Mutations in a minibinder against a 2'-5' RNA ligase family protein

Target, a 2'-5' RNA ligase family protein from Actinomycetes: MHSVELVLDPAADQGVRAEWARLAEAGLPSQALHPSPSNRPHVTVTTSEGWPGPDGLAAVLAPLGVLPLPAWLGPPVLFGRGPHVLARVVVASEALLDLHAGVAAALAPLSSELVAPGRWLPHVTLARRLAADAVPEALALLGGEPLEVLLDGARHWDSVARLDELLTPPRATSDARSVDG

Starting minibinder, 92 residues: MVEEEYKKRRKGREQFVKVVVPGGDWSITANMRYRSPRDALISITIRTKDKPSPVFLLYPDEEDDVDGFVKLFFKQVKKFVKAFEKYYKKRR

Predicted complex (target, then binder):
């Protein structure tokens, strides 16, 4: 299984990881408990059963050229009948919806299932399998305010190879750059 | 905690149900809409004084008849009411 995932700017990434940590420290389900070294806050754009060769890869990369994109993560939301998924929904801009449509179209030949553009709910997962009786504590541990973020780049996750790779370059303004001196 | 239930009316196969659970430290407003198995929604907004932003619950339309969907709706509402009553009783 392959996926295209958007990643957050470093400050937002750390903010979401802090929310993950608060949930875990309280003994609640948390995305922090995933053991993968590739585990990080992300927004899944689409998945596919195969991955394109070089010519098809250009079609995947083209819609990603609009990154970085500013966005808001909404307040915490629960999905499903239970046990629930706890997530922050991304407030979808027209640019983000266009990005999704372009990537999904590029990967459609390699996927047995198509996600219609109007059926995509972009989100950042905080926890899975959260029981209803744990919801009041989970919400008390999390901020209720929307979070302003930058959708900073995109990555390819290959679940069979257990590898991730950047599909977009890091931003040039990284604070880890050497000081000229 | 006082619960209010609207008596619902079947109009063909469509149903709309709203439940409001008023409270001090928390409240719930729940809405159900069922038009067909592929056009159905449960929305439960939970408000707390410590967290002013609403929390929305989105459910897939997995029931193929309206009676099952209504049962699911009330089951979810009761679950969250019980959870919040218990939690906020301890935090007085």
């Amino acid at each position: 299984m392959h996926s295209v995932e958007l990643v957050l700017d470093p400050a937002a990434d750390q903010g979401v990881r802090a929310e993950w940590a608060r949930l875990a420290e309280a003994g609640l389900p948390s995305q922090a408990l995933h053991p993968s070294p590739s585990n990080r806050p992300h927004v899944t754009v689409t998945t596919s059963e195969g991955w394109p060769g070089p010519d098809g890869l250009a079609a995947v990369l083209a819609p990603l050229g609009v990154l970085p994109l500013p966005a808001w993560l909404g307040p915490p939301v629960l999905f499903g009948r239970g046990p629930h998924v706890l997530a922050r929904v991304v407030v979808a801009s027209e640019a983000l919806l266009d990005l999704h449509a372009g990537v999904a179209a590029a990967l459609a030949p390699l996927s047995s299932e198509l996600v219609a553009p109007g059926r995509w709910l972009p989100h950042v997962t905080l926890a899975r399998r959260l029981a209803a009786d744990a919801v009041p504590e989970a919400l008390a541990l999390l901020g209720g305010e929307p979070l302003e973020v930058l959708l900073d780049g995109a990555r390819h996750w290959d679940s069979v190879a257990r590898l991730d790779e950047l599909l977009t370059p890091p931003r040039a303004t990284s604070d880890a750059r050497s000081v000229d001196g | 905690m006082v619960e209010e239930e609207y008596k619902k009316r079947r109009k063909g196969r469509e149903q709309f149900v709203k439940v409001v659970v008023p409270g001090g430290d928390w409240s719930i407003t729940a809405n159900m809409r069922y038009r067909s198995p592929r056009d159905a929604l449960i929305s439960i907004t939970i408000r707390t004084k410590d967290k002013p932003s609403p929390v929305f619950l989105l459910y897939p339309d997995e029931e193929d008849d309206v009676d099952g969907f209504v049962k699911l709706f009330f089951k979810q509402v009761k679950k969250f009411v019980k959870a919040f009553e218990k939690y906020y009783k301890k935090r007085r």

The site comprised a target strand from Pro75 to Phe79, the following loop bearing Arg81 and His84, and a helical stretch from Ala132 to Ala140, with Arg119 and the loop around Leu142 nearby. In the starting design, a binder strand paired with the backbone of target Leu78. A binder helix laid Phe80, Ala83, Phe84 and Tyr87 against the target helix, while binder Glu63 formed a salt bridge with target Arg81. All structures and binding effects were computed rather than measured.

Y87W, applied to the starting binder, yielded a much looser predicted binder. Binder Tyr87 had rested against target Pro136 and Glu137, and tryptophan kept both contacts while also reaching Ala140. Elsewhere, binder Lys51 and Lys79 lost hydrogen bonds to the target backbone, and binder Phe84 left target Val135. The larger ring may have displaced its neighbours. The starting design remained the incumbent.

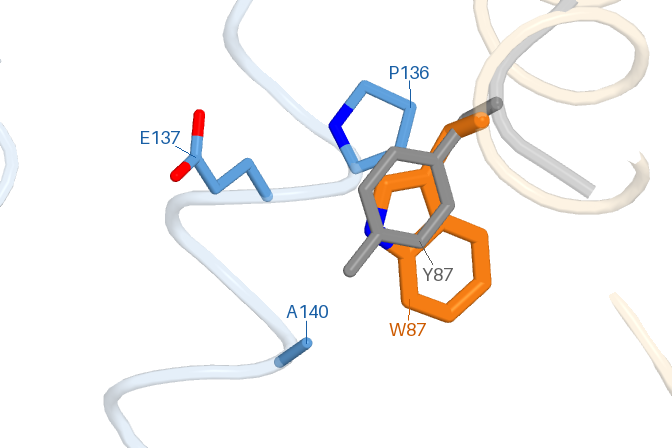
Y87W beside target Pro136, Glu137 and Ala140, with the old side chain gray, the new one orange and the target residues blue. Each close-up shows one of several predicted models, with close polar atoms joined by dashes; the text follows the consensus of the predictions, so the two can differ.

The A83L candidate, set against the incumbent, was predicted to be a weaker binder and was dropped. On the binder helix, Ala83 had touched target Asp133 and Pro136, whereas leucine touched Ala132 and Asp133. The binder strand gained contacts, but binder Phe80 lost target His84 and binder Gln76 lost its hydrogen bond to the target Arg81 backbone. A small residue here probably let the helices sit closer together.

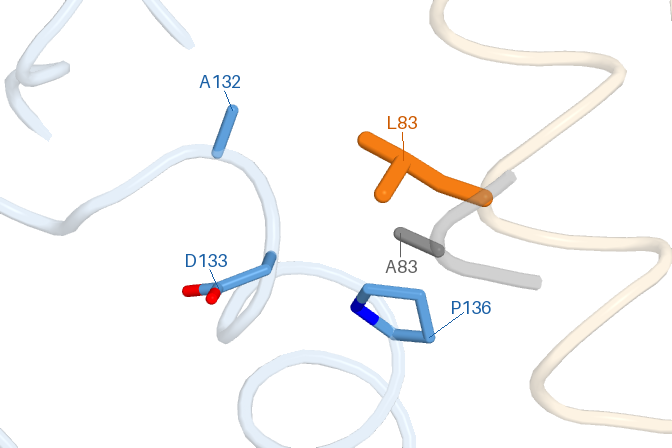
A83L with target Ala132, Asp133 and Pro136.

When introduced into the binder, Y87I severely impaired modelled binding. Isoleucine retained target Pro136 but no longer reached Glu137, and binder Lys51 again lost its hydrogen bond to the backbone of target Leu142. A short, branched side chain apparently could not cover the surface that the flat tyrosine ring had covered. Tyr87 stayed.

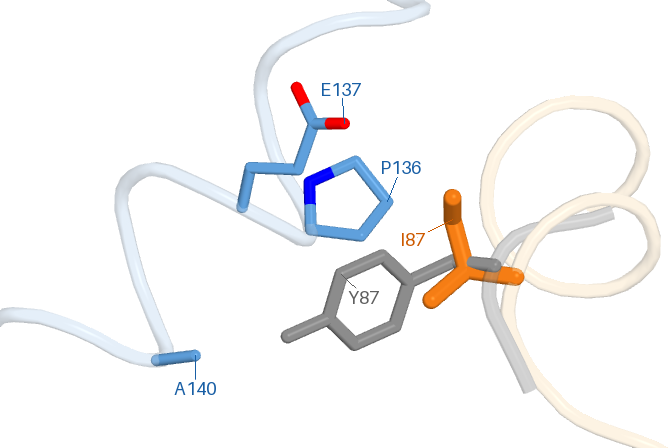
Y87I with target Pro136, Glu137 and Ala140.

When L58T was introduced, the predicted complex was essentially no different. Leu58, on the binder strand, had paired with the backbone of target Leu78 and leaned on Phe79, while threonine only grazed Gly80 and Arg81. Binder Leu57 gained a backbone hydrogen bond with target Gly80, so altered strand pairing may have made up for the loss. The incumbent was kept.

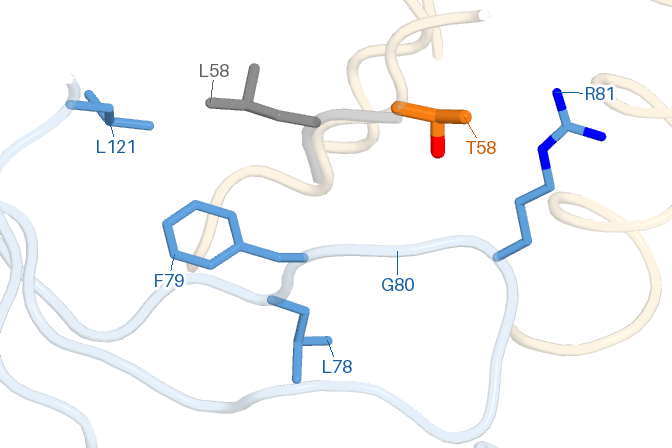
L58T with target Leu78, Phe79, Gly80, Arg81 and Leu121.

For the binder in complex with the target, F80M was computed to be roughly affinity-neutral and was not adopted. Binder Phe80 had reached from its helix to target Leu78, His84, Ala132 and Val135. Methionine held only Ala132 and Val135, but binder Phe56 picked up target His84 and binder Leu57 picked up target Val77. A flexible hydrophobic side chain seemed sufficient with that help from the strand.

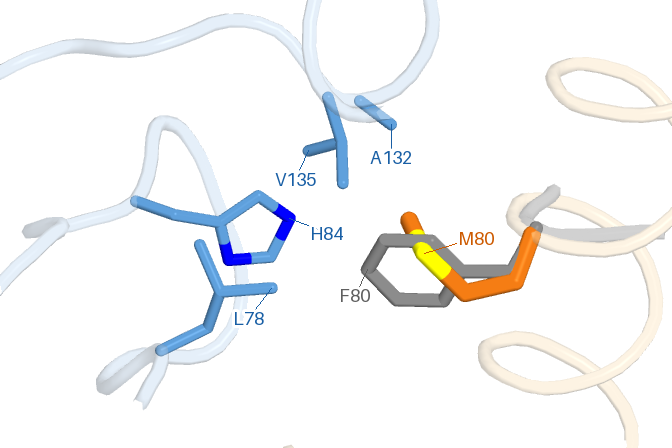
F80M with target Leu78, His84, Ala132 and Val135.

K51R yielded a binder predicted to be about equivalent to the incumbent, which stood. Lys51, in a binder loop, had lain against target Ala140 and hydrogen bonded to the Leu142 backbone. Arginine bonded to the backbone at both Leu139 and Leu142, but the Ala140 contact disappeared, as did the bond from binder Lys79 to target Arg81. Gains and losses plausibly cancelled.

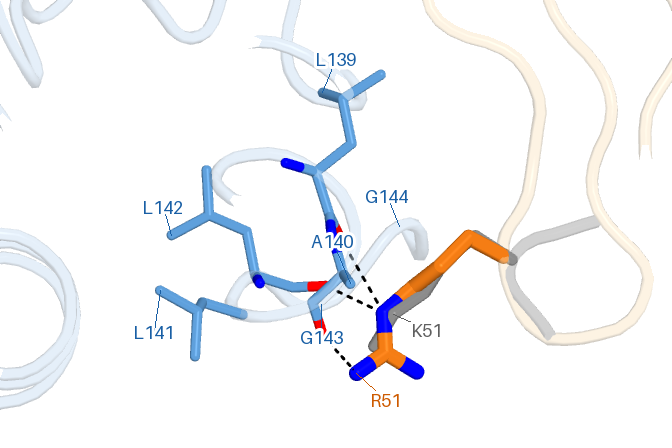
K51R with the target stretch from Leu139 to Gly144.

The K51N candidate, set against the incumbent, was a stronger predicted binder and became the new incumbent. Asparagine exchanged the lysine's contacts for a hydrogen bond to the backbone of target Leu139, a natural partner for a short amide. Arginine had reached that backbone without benefit, so the bond alone was an unlikely explanation. A wider adjustment may have mattered: binder Phe56 met target His84, and target Arg119 gained a salt bridge with binder Asp61 while losing its proximity to the like charge of binder Arg38.

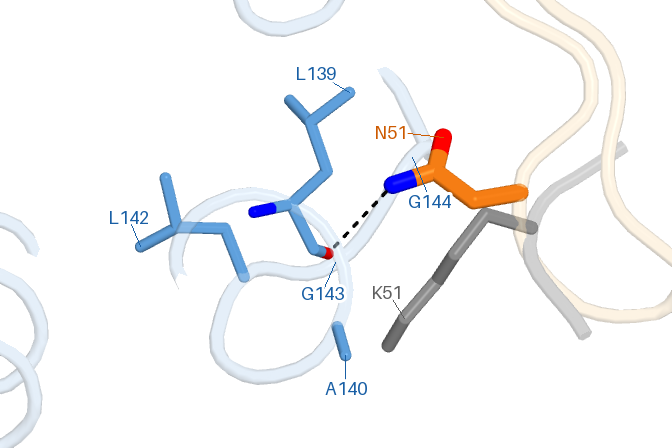
K51N with target Leu139, Ala140, Leu142, Gly143 and Gly144.

Introduced into this Asn51 binder, D61S had almost no effect on predicted binding and was not retained. Asp61, in a binder loop, gave up its salt bridge with target Arg119, and serine merely brushed target Arg81. Binder Asp64 also replaced Glu63 as the charged partner of Arg81. The newly acquired bridge to Arg119 thus appeared dispensable.

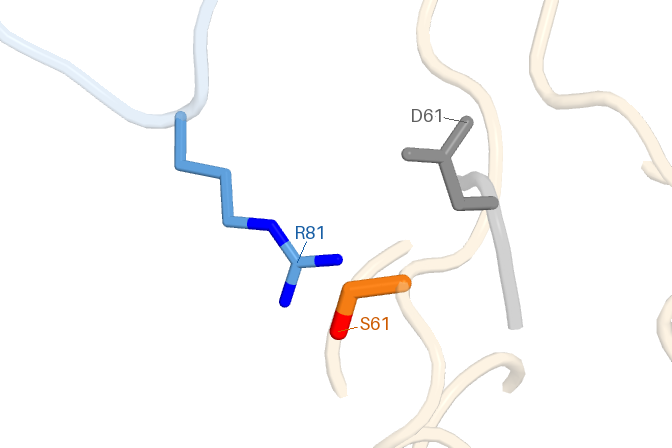
D61S near target Arg81, with the old binder superimposed on the new pose.

When F84Q was introduced, the modelled complex was weaker. Phe84, on the binder helix, had covered target Val135 and Pro136, and glutamine kept only Pro136. Salt bridges also rearranged, with binder Asp61 leaving target Arg119 to take over target Arg81 from binder Glu63. A polar amide was probably a poor substitute for an aromatic ring on this nonpolar patch, and Phe84 stayed.

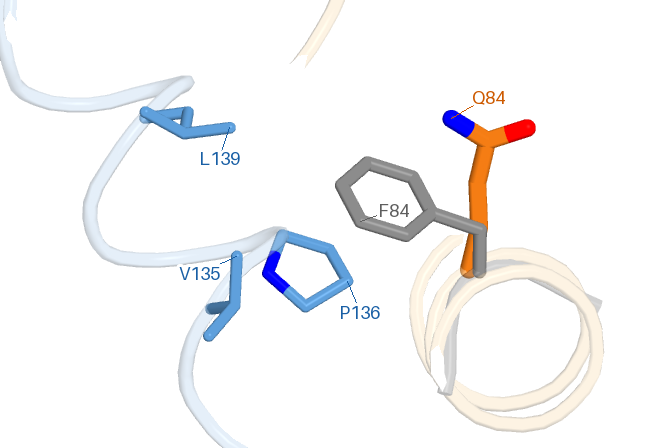
F84Q with target Val135, Pro136 and Leu139.

In the complex, P60Q was predicted to be a nearly affinity-neutral mutation. The backbone of binder loop residue Pro60 had hydrogen bonded to target Arg119, which glutamine scarcely contacted. Binder Val55 and Phe56 lost their hold on target Leu78, while binder Asp50 and Ser53 gained target Ala140 and Gly144, respectively. Contact seemed to have been redistributed without net gain, leaving the incumbent in place.

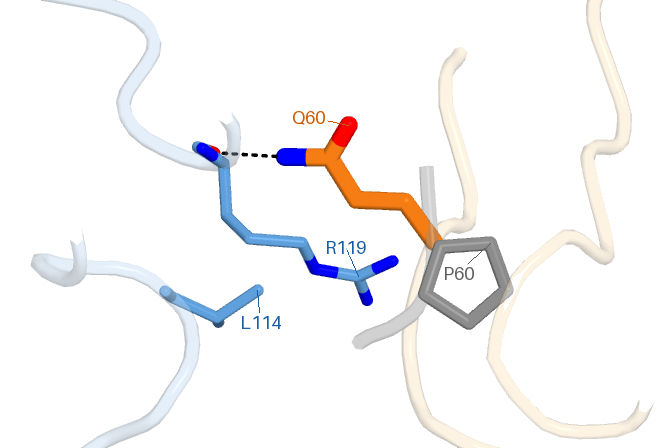
P60Q with target Leu114 and Arg119.

Y87N, applied to the incumbent, gave a far looser computed complex and was discarded. Like isoleucine, asparagine kept target Pro136 and lost Glu137. The bridge from binder Asp61 to target Arg119 also broke. With larger, aliphatic and small polar replacements all faring badly, the position appeared to depend on the particular size and shape of tyrosine.

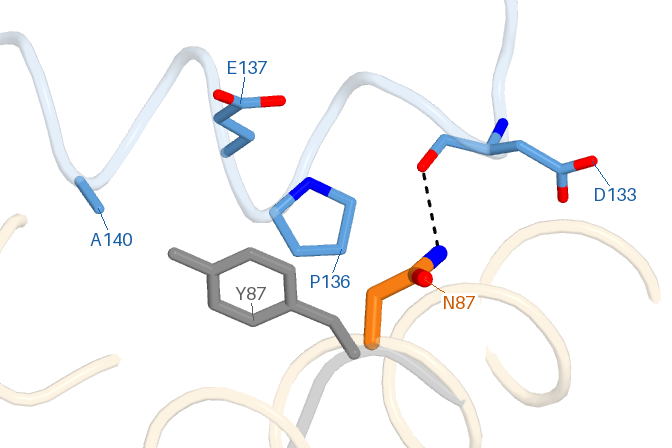
Y87N with target Asp133, Pro136, Glu137 and Ala140.

The F56M candidate was expected to bind about as well as the incumbent and did not replace it. Phe56, on the binder strand, had contacted target Leu78, Gly80 and His84. Methionine preserved Leu78 and His84, suggesting that hydrophobic bulk against these residues mattered more than aromaticity or the touch on Gly80.

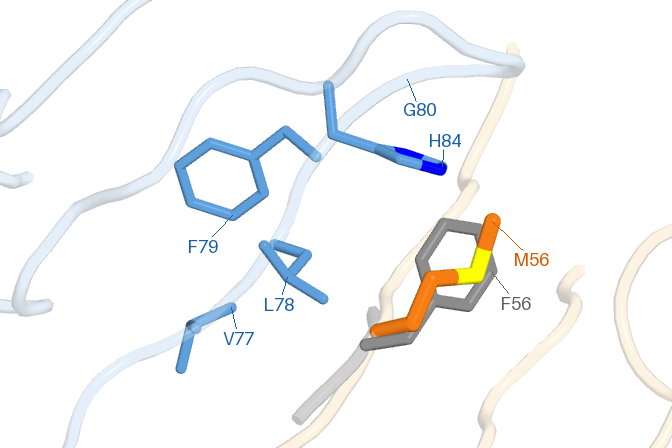
F56M with target Val77, Leu78, Phe79, Gly80 and His84.

When introduced into the binder, L58D left predicted binding about the same and was set aside. In the incumbent, binder Leu58 lay against target Gly80 and Arg81, whereas aspartate made only glancing contact with Arg81. Binder Val55 and Leu57 lost their backbone bonds to target Leu78, while binder Ser53, Phe56 and Gln76 gained packing. The contacts did not readily explain why the lost pairing cost so little.

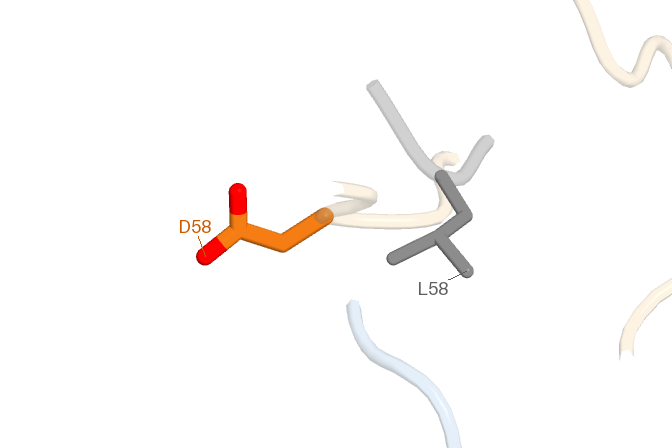
L58D, with the old binder superimposed on the new pose and no target residue near enough to be drawn.

When F80Y was introduced, the predicted complex was weaker. In the incumbent, binder Phe80 touched target Leu78, His84 and Val135. Tyrosine kept these, added Ala132 and hydrogen bonded to His84, so the contacts alone did not account for the decline. Since methionine had been tolerated, one possibility was that burying a hydroxyl cost more than its hydrogen bond returned. Phe80 was kept.

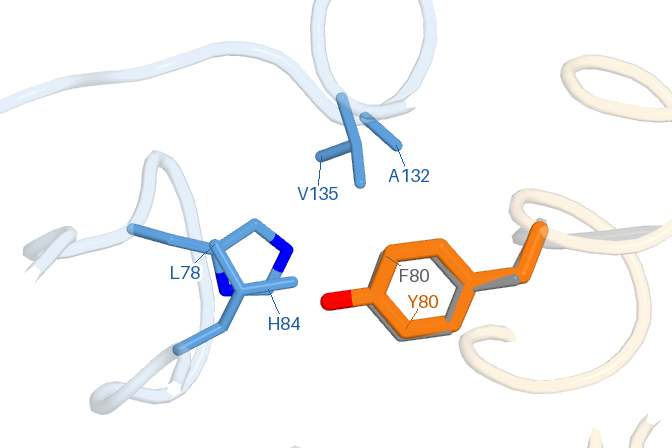
F80Y with target Leu78, His84, Ala132 and Val135.

For the binder in complex with the target, P54V was predicted to be affinity-enhancing, and this candidate became the incumbent. Pro54, on the binder strand, had hardly reached target Pro76. Valine settled against both Pro76 and Leu139, and binder Asp61 gained contact with target Glu113. Valine suits strand geometry, and its branched nonpolar side chain probably filled space between the target's strand and helix.

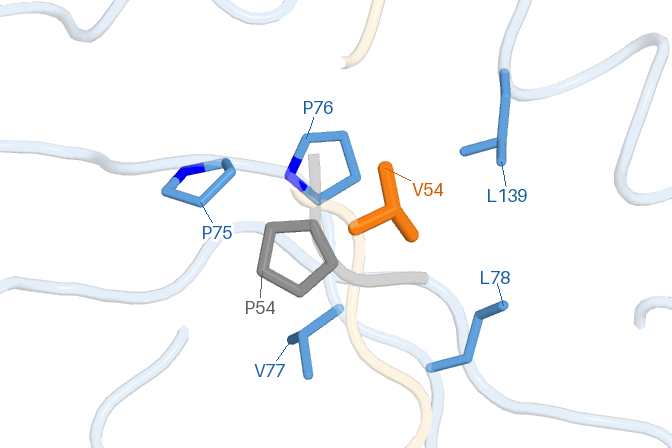
P54V with target Pro75, Pro76, Val77, Leu78 and Leu139.

F56L, applied to the binder carrying Asn51 and Val54, yielded about the same predicted affinity and was not carried forward. Leucine maintained the strand's contacts with target Leu78 and His84 and traded Gly80 for Phe79. As with methionine, a nonaromatic hydrophobic side chain seemed adequate here.

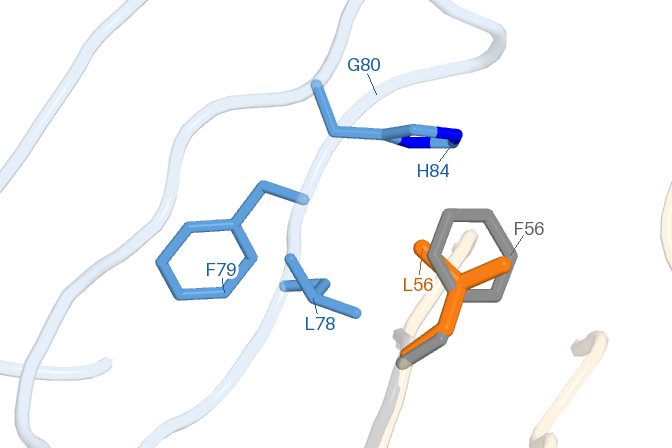
F56L with target Leu78, Phe79, Gly80 and His84.

The best design overall was K51N/P54V. It was predicted to bind far better than the starting design, and its interface was modelled with confidence.

Final sequence: MVEEEYKKRRKGREQFVKVVVPGGDWSITANMRYRSPRDALISITIRTKDNPSVVFLLYPDEEDDVDGFVKLFFKQVKKFVKAFEKYYKKRR

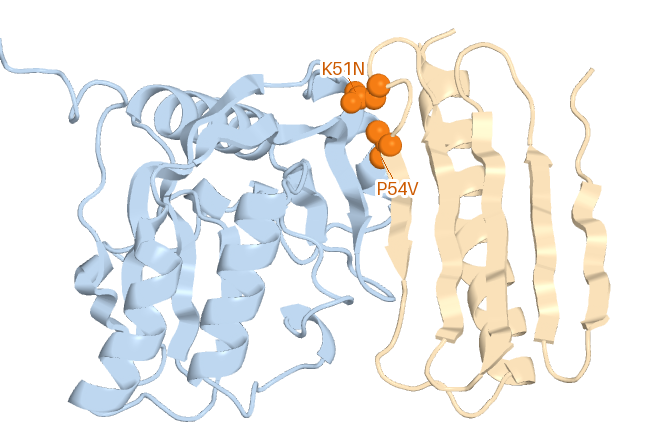
The whole final complex, with the target pale blue, the binder pale orange and the K51N/P54V side chains as orange spheres.

The predictions favored a binder that combined a closely fitted helix with a paired strand. On the binder helix, they preferred tyrosine at 87 against target Pro136 and Glu137, phenylalanine at 84 over Val135 and Pro136, a small alanine at 83, and phenylalanine or methionine at 80. Replacing Tyr87 was the costliest change each time it was tried. Extra bulk at 83, a polar amide at 84 and a hydroxyl at 80 were also changes to avoid, even where they brought new contacts.

On the final binder strand, Val55 and Leu57 paired with the backbone of target Leu78. The predictions favored valine at binder position 54, spanning target Pro76 and Leu139, and a hydrophobic side chain at 56, where phenylalanine, methionine and leucine served alike. In the preceding binder loop they preferred a short, neutral asparagine at 51, bonded to the target backbone at Leu139 and Leu142, over a long basic residue. Binder Glu63, Leu72, Gln76 and Lys79 surrounded target Arg81 but were never varied, while binder positions 58, 60 and 61 accepted the polar replacements tried with little change in predicted binding.